The starting design was a nanobody of 118 residues modelled against the epsilon chain of a bacterial ATP synthase. Both chains are numbered sequentially, without an antibody numbering scheme.

Target sequence: MRTLNLKLITPARTVLEEEAEEVVANTRDGQITILAHHAPLVSILKPGELLIRLNGKEKPLVVAGGVIEMFENTLVILADTAEHVAEIDLERAEKRARELVEKLKEKSKLDINTYTSLSYMLERDRTRIEVFKKWRK

Starting nanobody: EVQLQESGGGLVQAGGSLRLSCAASGSTFSKSVLGWYRQAPGKQREVVAVILPRGATYYVDSVKGRFTISRDNAKNTVYLQMNSLKPEDTAVYYCNVNPVGTKDDEEWGKGTLVTVSS

Folding the sequences together gives this model.
Amino acid sequence: MRTLNLKLITPARTVLEEEAEEVVANTRDGQITILAHHAPLVSILKPGELLIRLNGKEKPLVVAGGVIEMFENTLVILADTAEHVAEIDLERAEKRARELVEKLKEKSKLDINTYTSLSYMLERDRTRIEVFKKWRK
Amino acid sequence: EVQLQESGGGLVQAGGSLRLSCAASGSTFSKSVLGWYRQAPGKQREVVAVILPRGATYYVDSVKGRFTISRDNAKNTVYLQMNSLKPEDTAVYYCNVNPVGTKDDEEWGKGTLVTVSS
């Protein structure tokens, strides 16, 4: 099966660089599936599962925020955060999510920028929790 | 040996502007993720801005709307236009070239000092 070149980075590090047969990502405009030699694209990522498939194996990660580009059979993903499912600390994610819900209860006392930032952080932690539980055996 | 070297740093008053540039060598520049990072004394290096091969950009929140990253593939040069500078922007700024789809290693510049006085 044909493969594409994938490079996943955060501002701090290269998370992985490998071949993939299929990459499934969540963008602002919906979930997309990218195969080898996919047409050029540029999209904005939202918090969600990033699923990498190669040789019958699946590698799930959680990514949040950022941009994705496909060009010349190369898929580049820059994400604010990226974690393999094994790196997720469920208890910490659940604790942060509860704390963020409490802060958001006072919506009328928050400016729009703070509200938006807290809402995004909550979405990130909820995504971590959902993806962790999906892949937990 | 060719090295990445930033230029355009210096001392500037708050509210002023600077333009950083970083010229690279090699045939993989146009396929590279390019970035500007900064490190203030006693702090970890942090991202400032990143530009992907097809031009998608990313900025840390504290510089959004004030800084603009751009690339000139013909000159193998990445730029950072810094406007409305604040004292908290004081740091050593590093350029980064991160090739994609090759085995070439990520490269860092040696840094240029930007000092913003109040």
């Amino acid at each position: 099966m044909r493969t594409l070149n994938l490079k996943l980075i955060t501002p701090a590090r290269t998370v992985l660089e490998e071949e993939a047969e299929e990459v499934v990502a969540n963008t602002r405009d919906g979930q997309i599936t990218i195969l080898a030699h996919h047409a050029p694209l540029v999209s904005i990522l939202k918090p969600g599962e990033l699923l990498i498939r190669l040789n019958g194996k699946e590698k799930p990660l959680v990514v949040a925020g950022g941009v994705i580009e496909m060009f010349e059979n190369t898929l580049v993903i820059l994400a604010d955060t990226a974690e393999h499912v094994a790196e997720i600390d469920l208890e910490r994610a659940e604790k942060r999510a509860r704390e963020l819900v409490e802060k958001l209860k006072e919506k009328s006392k928050l400016d729009i920028n703070t509200y938006t930032s807290l809402s995004y952080m909550l979405e990130r932690d909820r995504t971590r929790i959902e993806v962790f539980k999906k892949w937990r055996k | 040996e060719v090295q990445l070297q930033e230029s355009g740093g210096g001392l500037v008053q708050a509210g002023g502007s600077l333009r950083l540039s970083c010229a690279a060598s090699g045939s993989t520049f146009s396929k590279s993720v390019l970035g500007w990072y900064r490190q203030a004394p006693g702090k970890q290096r942090e991202v400032v801005a990143v530009i992907l091969p097809r031009g998608a950009t990313y900025y840390v929140d504290s510089v959004k709307g004030r800084f603009t990253i751009s690339r000139d593939n013909a000159k193998n040069t990445v730029y950072l236009q810094m406007n409305s500078l604040k004292p908290e922007d004081t740091a050593v700024y590093y350029c980064n070239v991160n090739p994609v789809g090759t085995k070439d290693d990520e490269e860092w510049g040696k840094g240029t000092l930007v000092t913003v006085s109040s």

The nanobody sat mainly on the target's strands. Its CDR2 covered target V67, E69, F71, V76 and L78, with backbone hydrogen bonds to E69, while its CDR3 hydrogen-bonded to target K7. From CDR1, V33 touched target I9 and K31 formed a salt bridge with target E72. Framework residues Y37 and V47 met the target's loop at P11.

Every structure and effect on binding reported here came from computation, not experiment. Each design was compared with its parent, the best design up to that point.

## Design 1: P53L

P53L replaced a CDR2 proline that rested on target F71. The variant's predicted affinity increased greatly, and it became the parent. L53 made a backbone hydrogen bond to target E69, and the backbone of binder G101 gained one to target E17. Proline lacks an amide hydrogen and constrains the chain, so removing it probably helped the loop bond to the target.

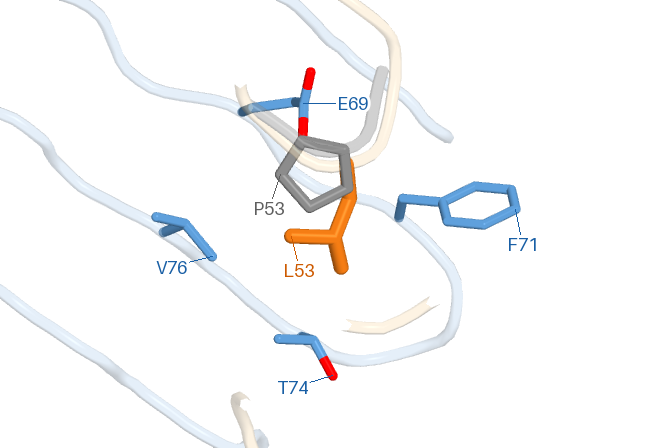
P53L beside target E69, F71, T74 and V76, with the old side chain gray, the new one orange and target residues blue. The close-ups each come from a single predicted structure, whose polar contacts are dashed; the text goes by what most predictions agree on, which may be fewer bonds.

## Design 2: L52I+N98K+V100N

Binder L52 lay against target V67, E69 and V76, N98 hydrogen-bonded to target K7, and V100 touched target K7, T74 and V76. The predicted outcome of L52I+N98K+V100N was a large loss of affinity. No reliable binding pose emerged. A lysine facing target K7 might have been repelled, but the three effects could not be separated.

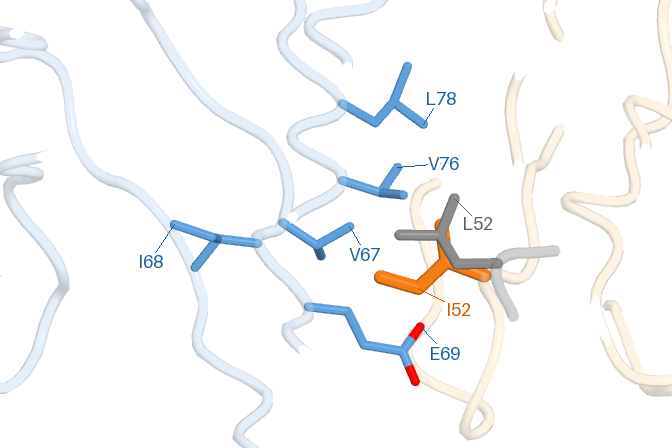
L52I with target V67, I68, E69, V76 and L78.

## Design 3: V100I

V100I enlarged the CDR3 valine that touched target K7, T74 and V76. Computationally, this binder bound less favorably than the parent. I100 kept only the contact with K7, suggesting that the extra carbon fitted poorly against the strands.

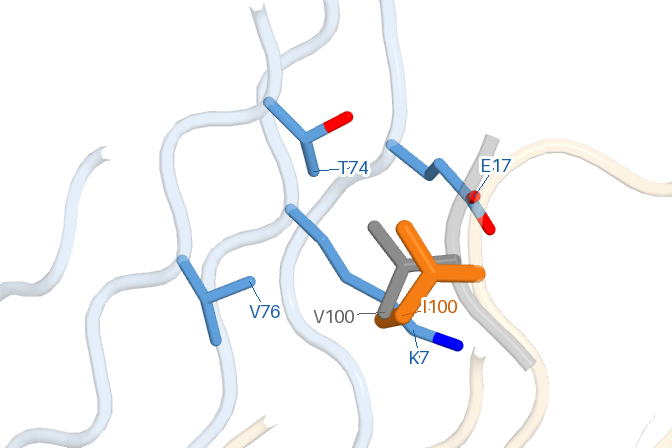
V100I with target K7, E17, T74 and V76.

## Design 4: R54I

R54I removed a CDR2 arginine that lay on target E69 and F71 and bonded to E69 through its backbone. With this mutation, predicted affinity rose, and the design became the parent. I54 preserved those contacts and added target V42. The arginine had formed no salt bridge, so a nonpolar side chain probably suited the neighboring valine and phenylalanine at little cost.

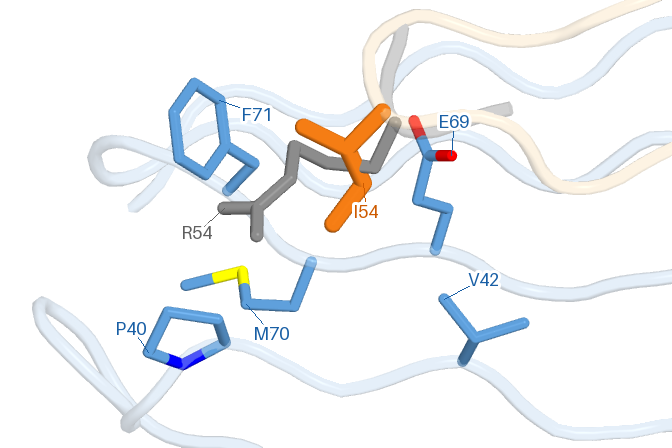
R54I with target P40, V42, E69, M70 and F71.

## Design 5: G55D

G55D added an acidic side chain to a CDR2 glycine whose backbone bonded to target E69. With it in place, the modelled target was engaged far worse than by the parent. The bond survived, and binder L53 even gained contacts with target T74 and V76, but D55 sat close to E69. Repulsion between the carboxylates was the likely cause, perhaps compounded by losing glycine's flexibility.

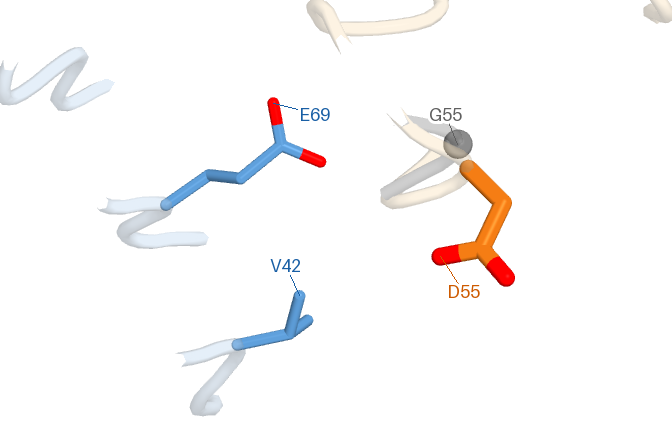
G55D with target V42 and E69.

## Design 6: D105E

D105E lengthened a CDR3 residue that had no persistent contact with the target. Taken on its own, it appeared neutral for predicted binding, and the parent was retained. E105 also stayed clear of the target, which probably explained the indifference.

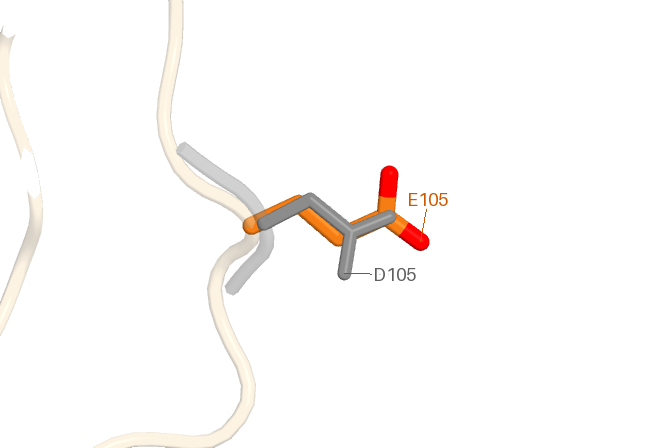
D105E, with no target residue near enough to be drawn.

## Design 7: L53K

L53K placed a positive charge where the binder's leucine made a backbone bond to target E69. The variant's predicted affinity decreased sharply. K53 kept that bond, lay on target F71 and bonded to its backbone, while binder A56 lost its backbone bond to E69. The new contacts may have come at the expense of the loop's fit around E69.

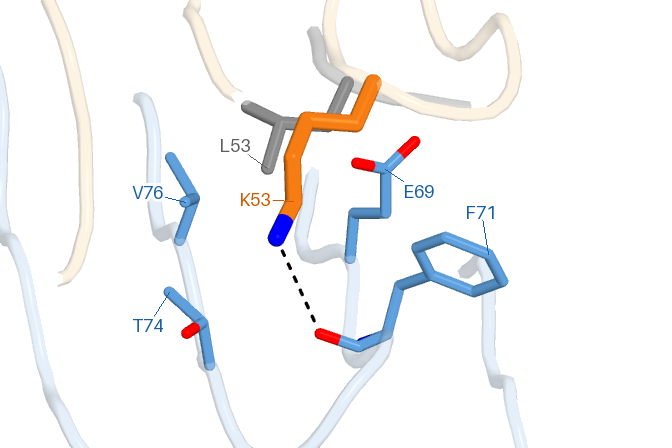
L53K with target E69, F71, T74 and V76.

## Design 8: N98L

N98L exchanged the CDR3 asparagine that hydrogen-bonded to target K7 for a nonpolar residue of similar size. The prediction was a large loss of affinity. The complex could not be modelled with confidence. Leucine's side chain cannot accept a hydrogen bond, so the lysine had probably lost an important partner.

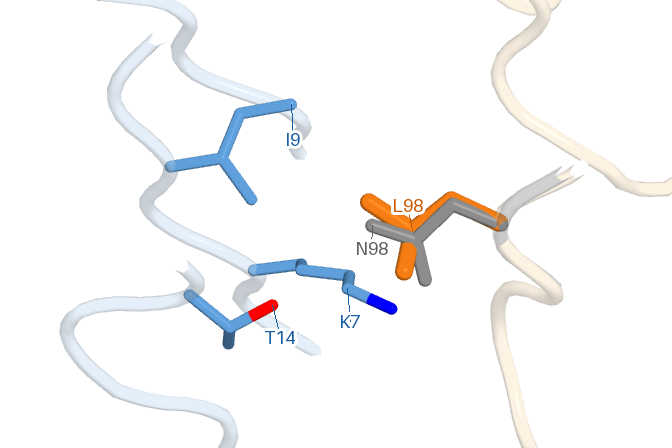
N98L laid onto the parent's pose, with target K7, I9 and T14.

## Design 9: A56K

A56K replaced a CDR2 alanine that touched target V67 and bonded to target E69 through its backbone. In the computation, this binder bound far less favorably than the parent. It had no dependable pose. Although lysine could in principle pair with E69, its long side chain may have found no room.

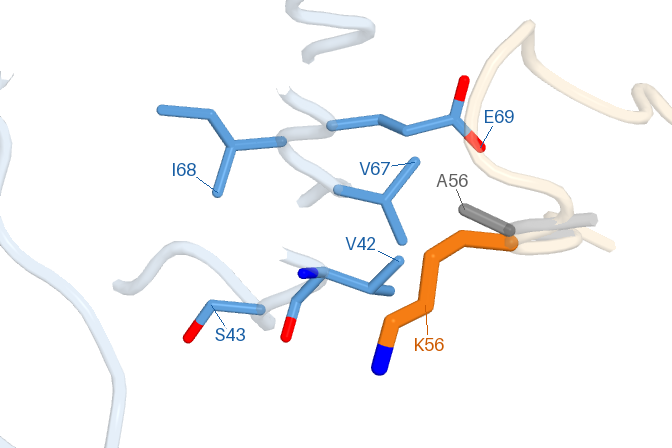
A56K laid onto the parent's pose, with target V42, S43, V67, I68 and E69.

## Design 10: V33A

V33A shortened the CDR1 residue resting on target I9. With this mutation, predicted affinity fell steeply. A33 no longer held any contact, and binder G101 lost its bond to target E17, although binder L53 now touched target F71. The smaller side chain probably left a gap over the hydrophobic surface.

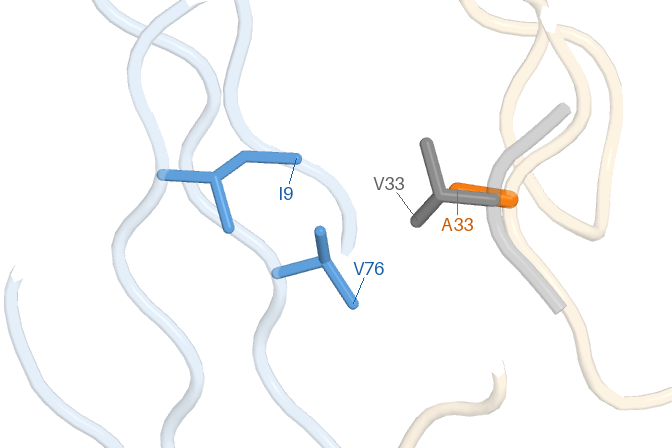
V33A with target I9 and V76.

## Design 11: L53R+A56V+V100Q

Binder L53 and A56 both made backbone bonds to target E69, A56 also touched target V67, and V100 met target K7, T74 and V76. With L53R+A56V+V100Q in place, predicted engagement was much poorer than the parent's. No convincing pose was found. Other substitutions at each position had already fared badly alone, so any of the three could have contributed.

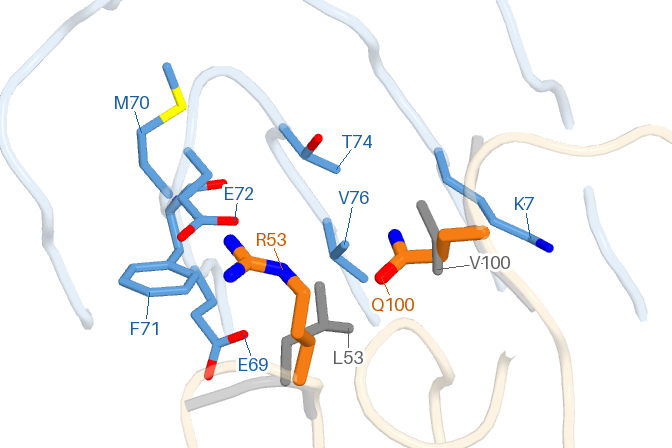
V100Q and L53R laid onto the parent's pose, with target K7, E69, M70, F71, E72, T74 and V76.

## Design 12: A56Y+Y58D+G101S

Binder A56 contacted target V67 and E69, and the backbone of G101 bonded to target E17. Binder Y58 lay across target P11, L78 and D80 and hydrogen-bonded to D80. Taken together, A56Y+Y58D+G101S appeared strongly to disfavor predicted binding. The pose was left uncertain. Crowding at position 56 and an aspartate facing target D80 were plausible causes, but neither was isolated.

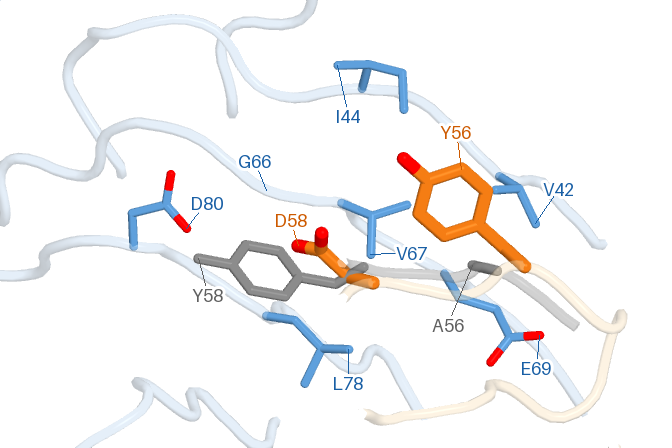
Y58D and A56Y with target V42, I44, G66, V67, E69, L78 and D80.

## Design 13: V33I+I54A+T57R

Binder V33 touched target I9, I54 contacted target V42, E69 and F71, and T57 only grazed target V67. The V33I+I54A+T57R variant showed increased predicted affinity and became the parent.

I33 reached target V76 as well as I9, A54 kept the E69 and F71 contacts, and R57 made no lasting contact. Binder A56 shifted from target V67 to V42, Y58 gained target G66, and V100 lost target V76. Fuller hydrophobic packing at position 33 would agree with the V33A result, but no single mutation could be credited.

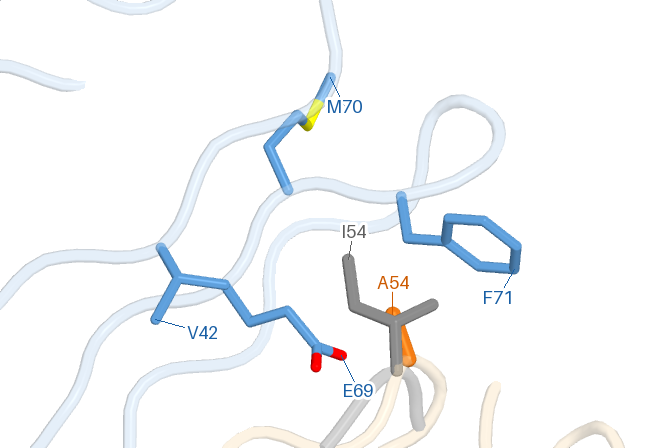
I54A with target V42, E69, M70 and F71.

## Design 14: A56N

A56N altered the binder alanine that now touched target V42 and E69 and made a backbone bond to E69. Essentially no change in affinity was predicted, and the parent was kept. N56 still touched V42 and hydrogen-bonded to E69, suggesting that a modest polar side chain could fit. Elsewhere, the binder's framework contacts with target P11 rearranged, Y58 gained target I44 and I33 lost target I9, changes that may have balanced out.

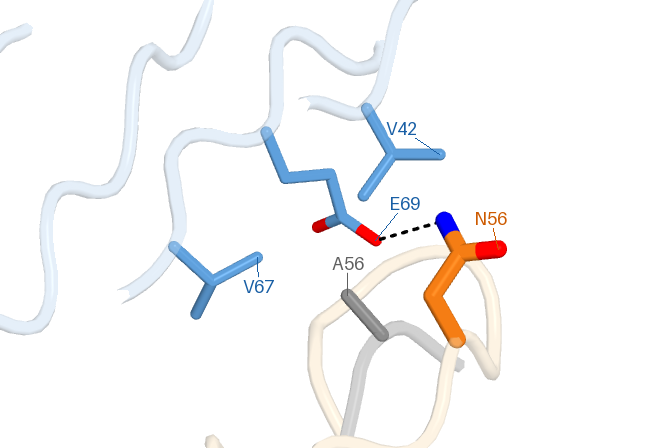
A56N with target V42, V67 and E69.

## Design 15: L53G

L53G removed the side chain of the binder leucine whose backbone bonded to target E69. Computationally, the variant bound less well than the parent. G53 retained the bond and binder V100 regained target V76, but binder A56 lost its packing on target V42 and E69, and Y58 lost target G66. Leucine had no steady side-chain contact, so it may have helped by shaping the loop.

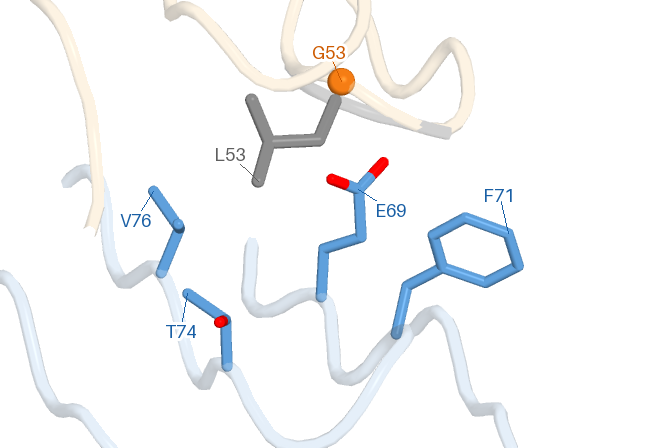
L53G with target E69, F71, T74 and V76.

## The final design and the target's preferences

Design 13 was the best overall, carrying V33I+P53L+R54A+T57R relative to the start. Its interface was modelled with confidence, and its predicted binding was far better than the starting nanobody's.

Final sequence: EVQLQESGGGLVQAGGSLRLSCAASGSTFSKSILGWYRQAPGKQREVVAVILLAGARYYVDSVKGRFTISRDNAKNTVYLQMNSLKPEDTAVYYCNVNPVGTKDDEEWGKGTLVTVSS

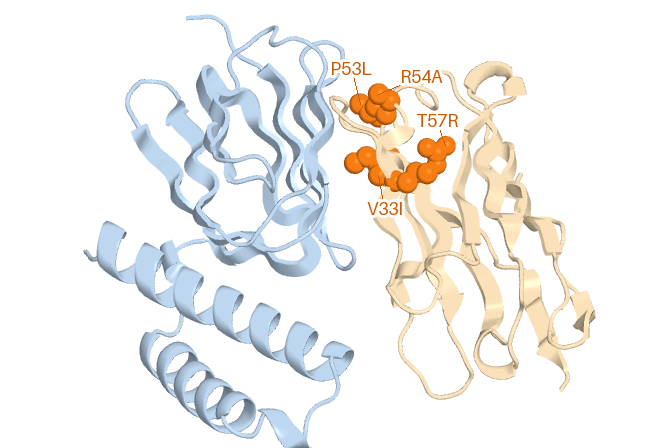
The whole final complex, with the target pale blue, the binder pale orange and side chains that differ from the start as orange spheres.

The predictions favored a CDR2 whose backbone, from positions 53 to 56, hydrogen-bonded to target E69. Leucine served better at 53 than proline, lysine or glycine. Position 54 suited isoleucine, or alanine in combination, while 55 favored glycine and 56 accepted alanine or asparagine.

Around this loop, the favored binder covered target I9 with valine or isoleucine at 33 and met target K7 with N98 and V100. It also kept L52 on target V67 and V76, and Y58 on target L78 and D80, although neither was tested alone. The predictions argued against an acid beside target E69, lysine at 53 or 56, leucine at 98, isoleucine at 100 and a side chain as small as alanine at 33.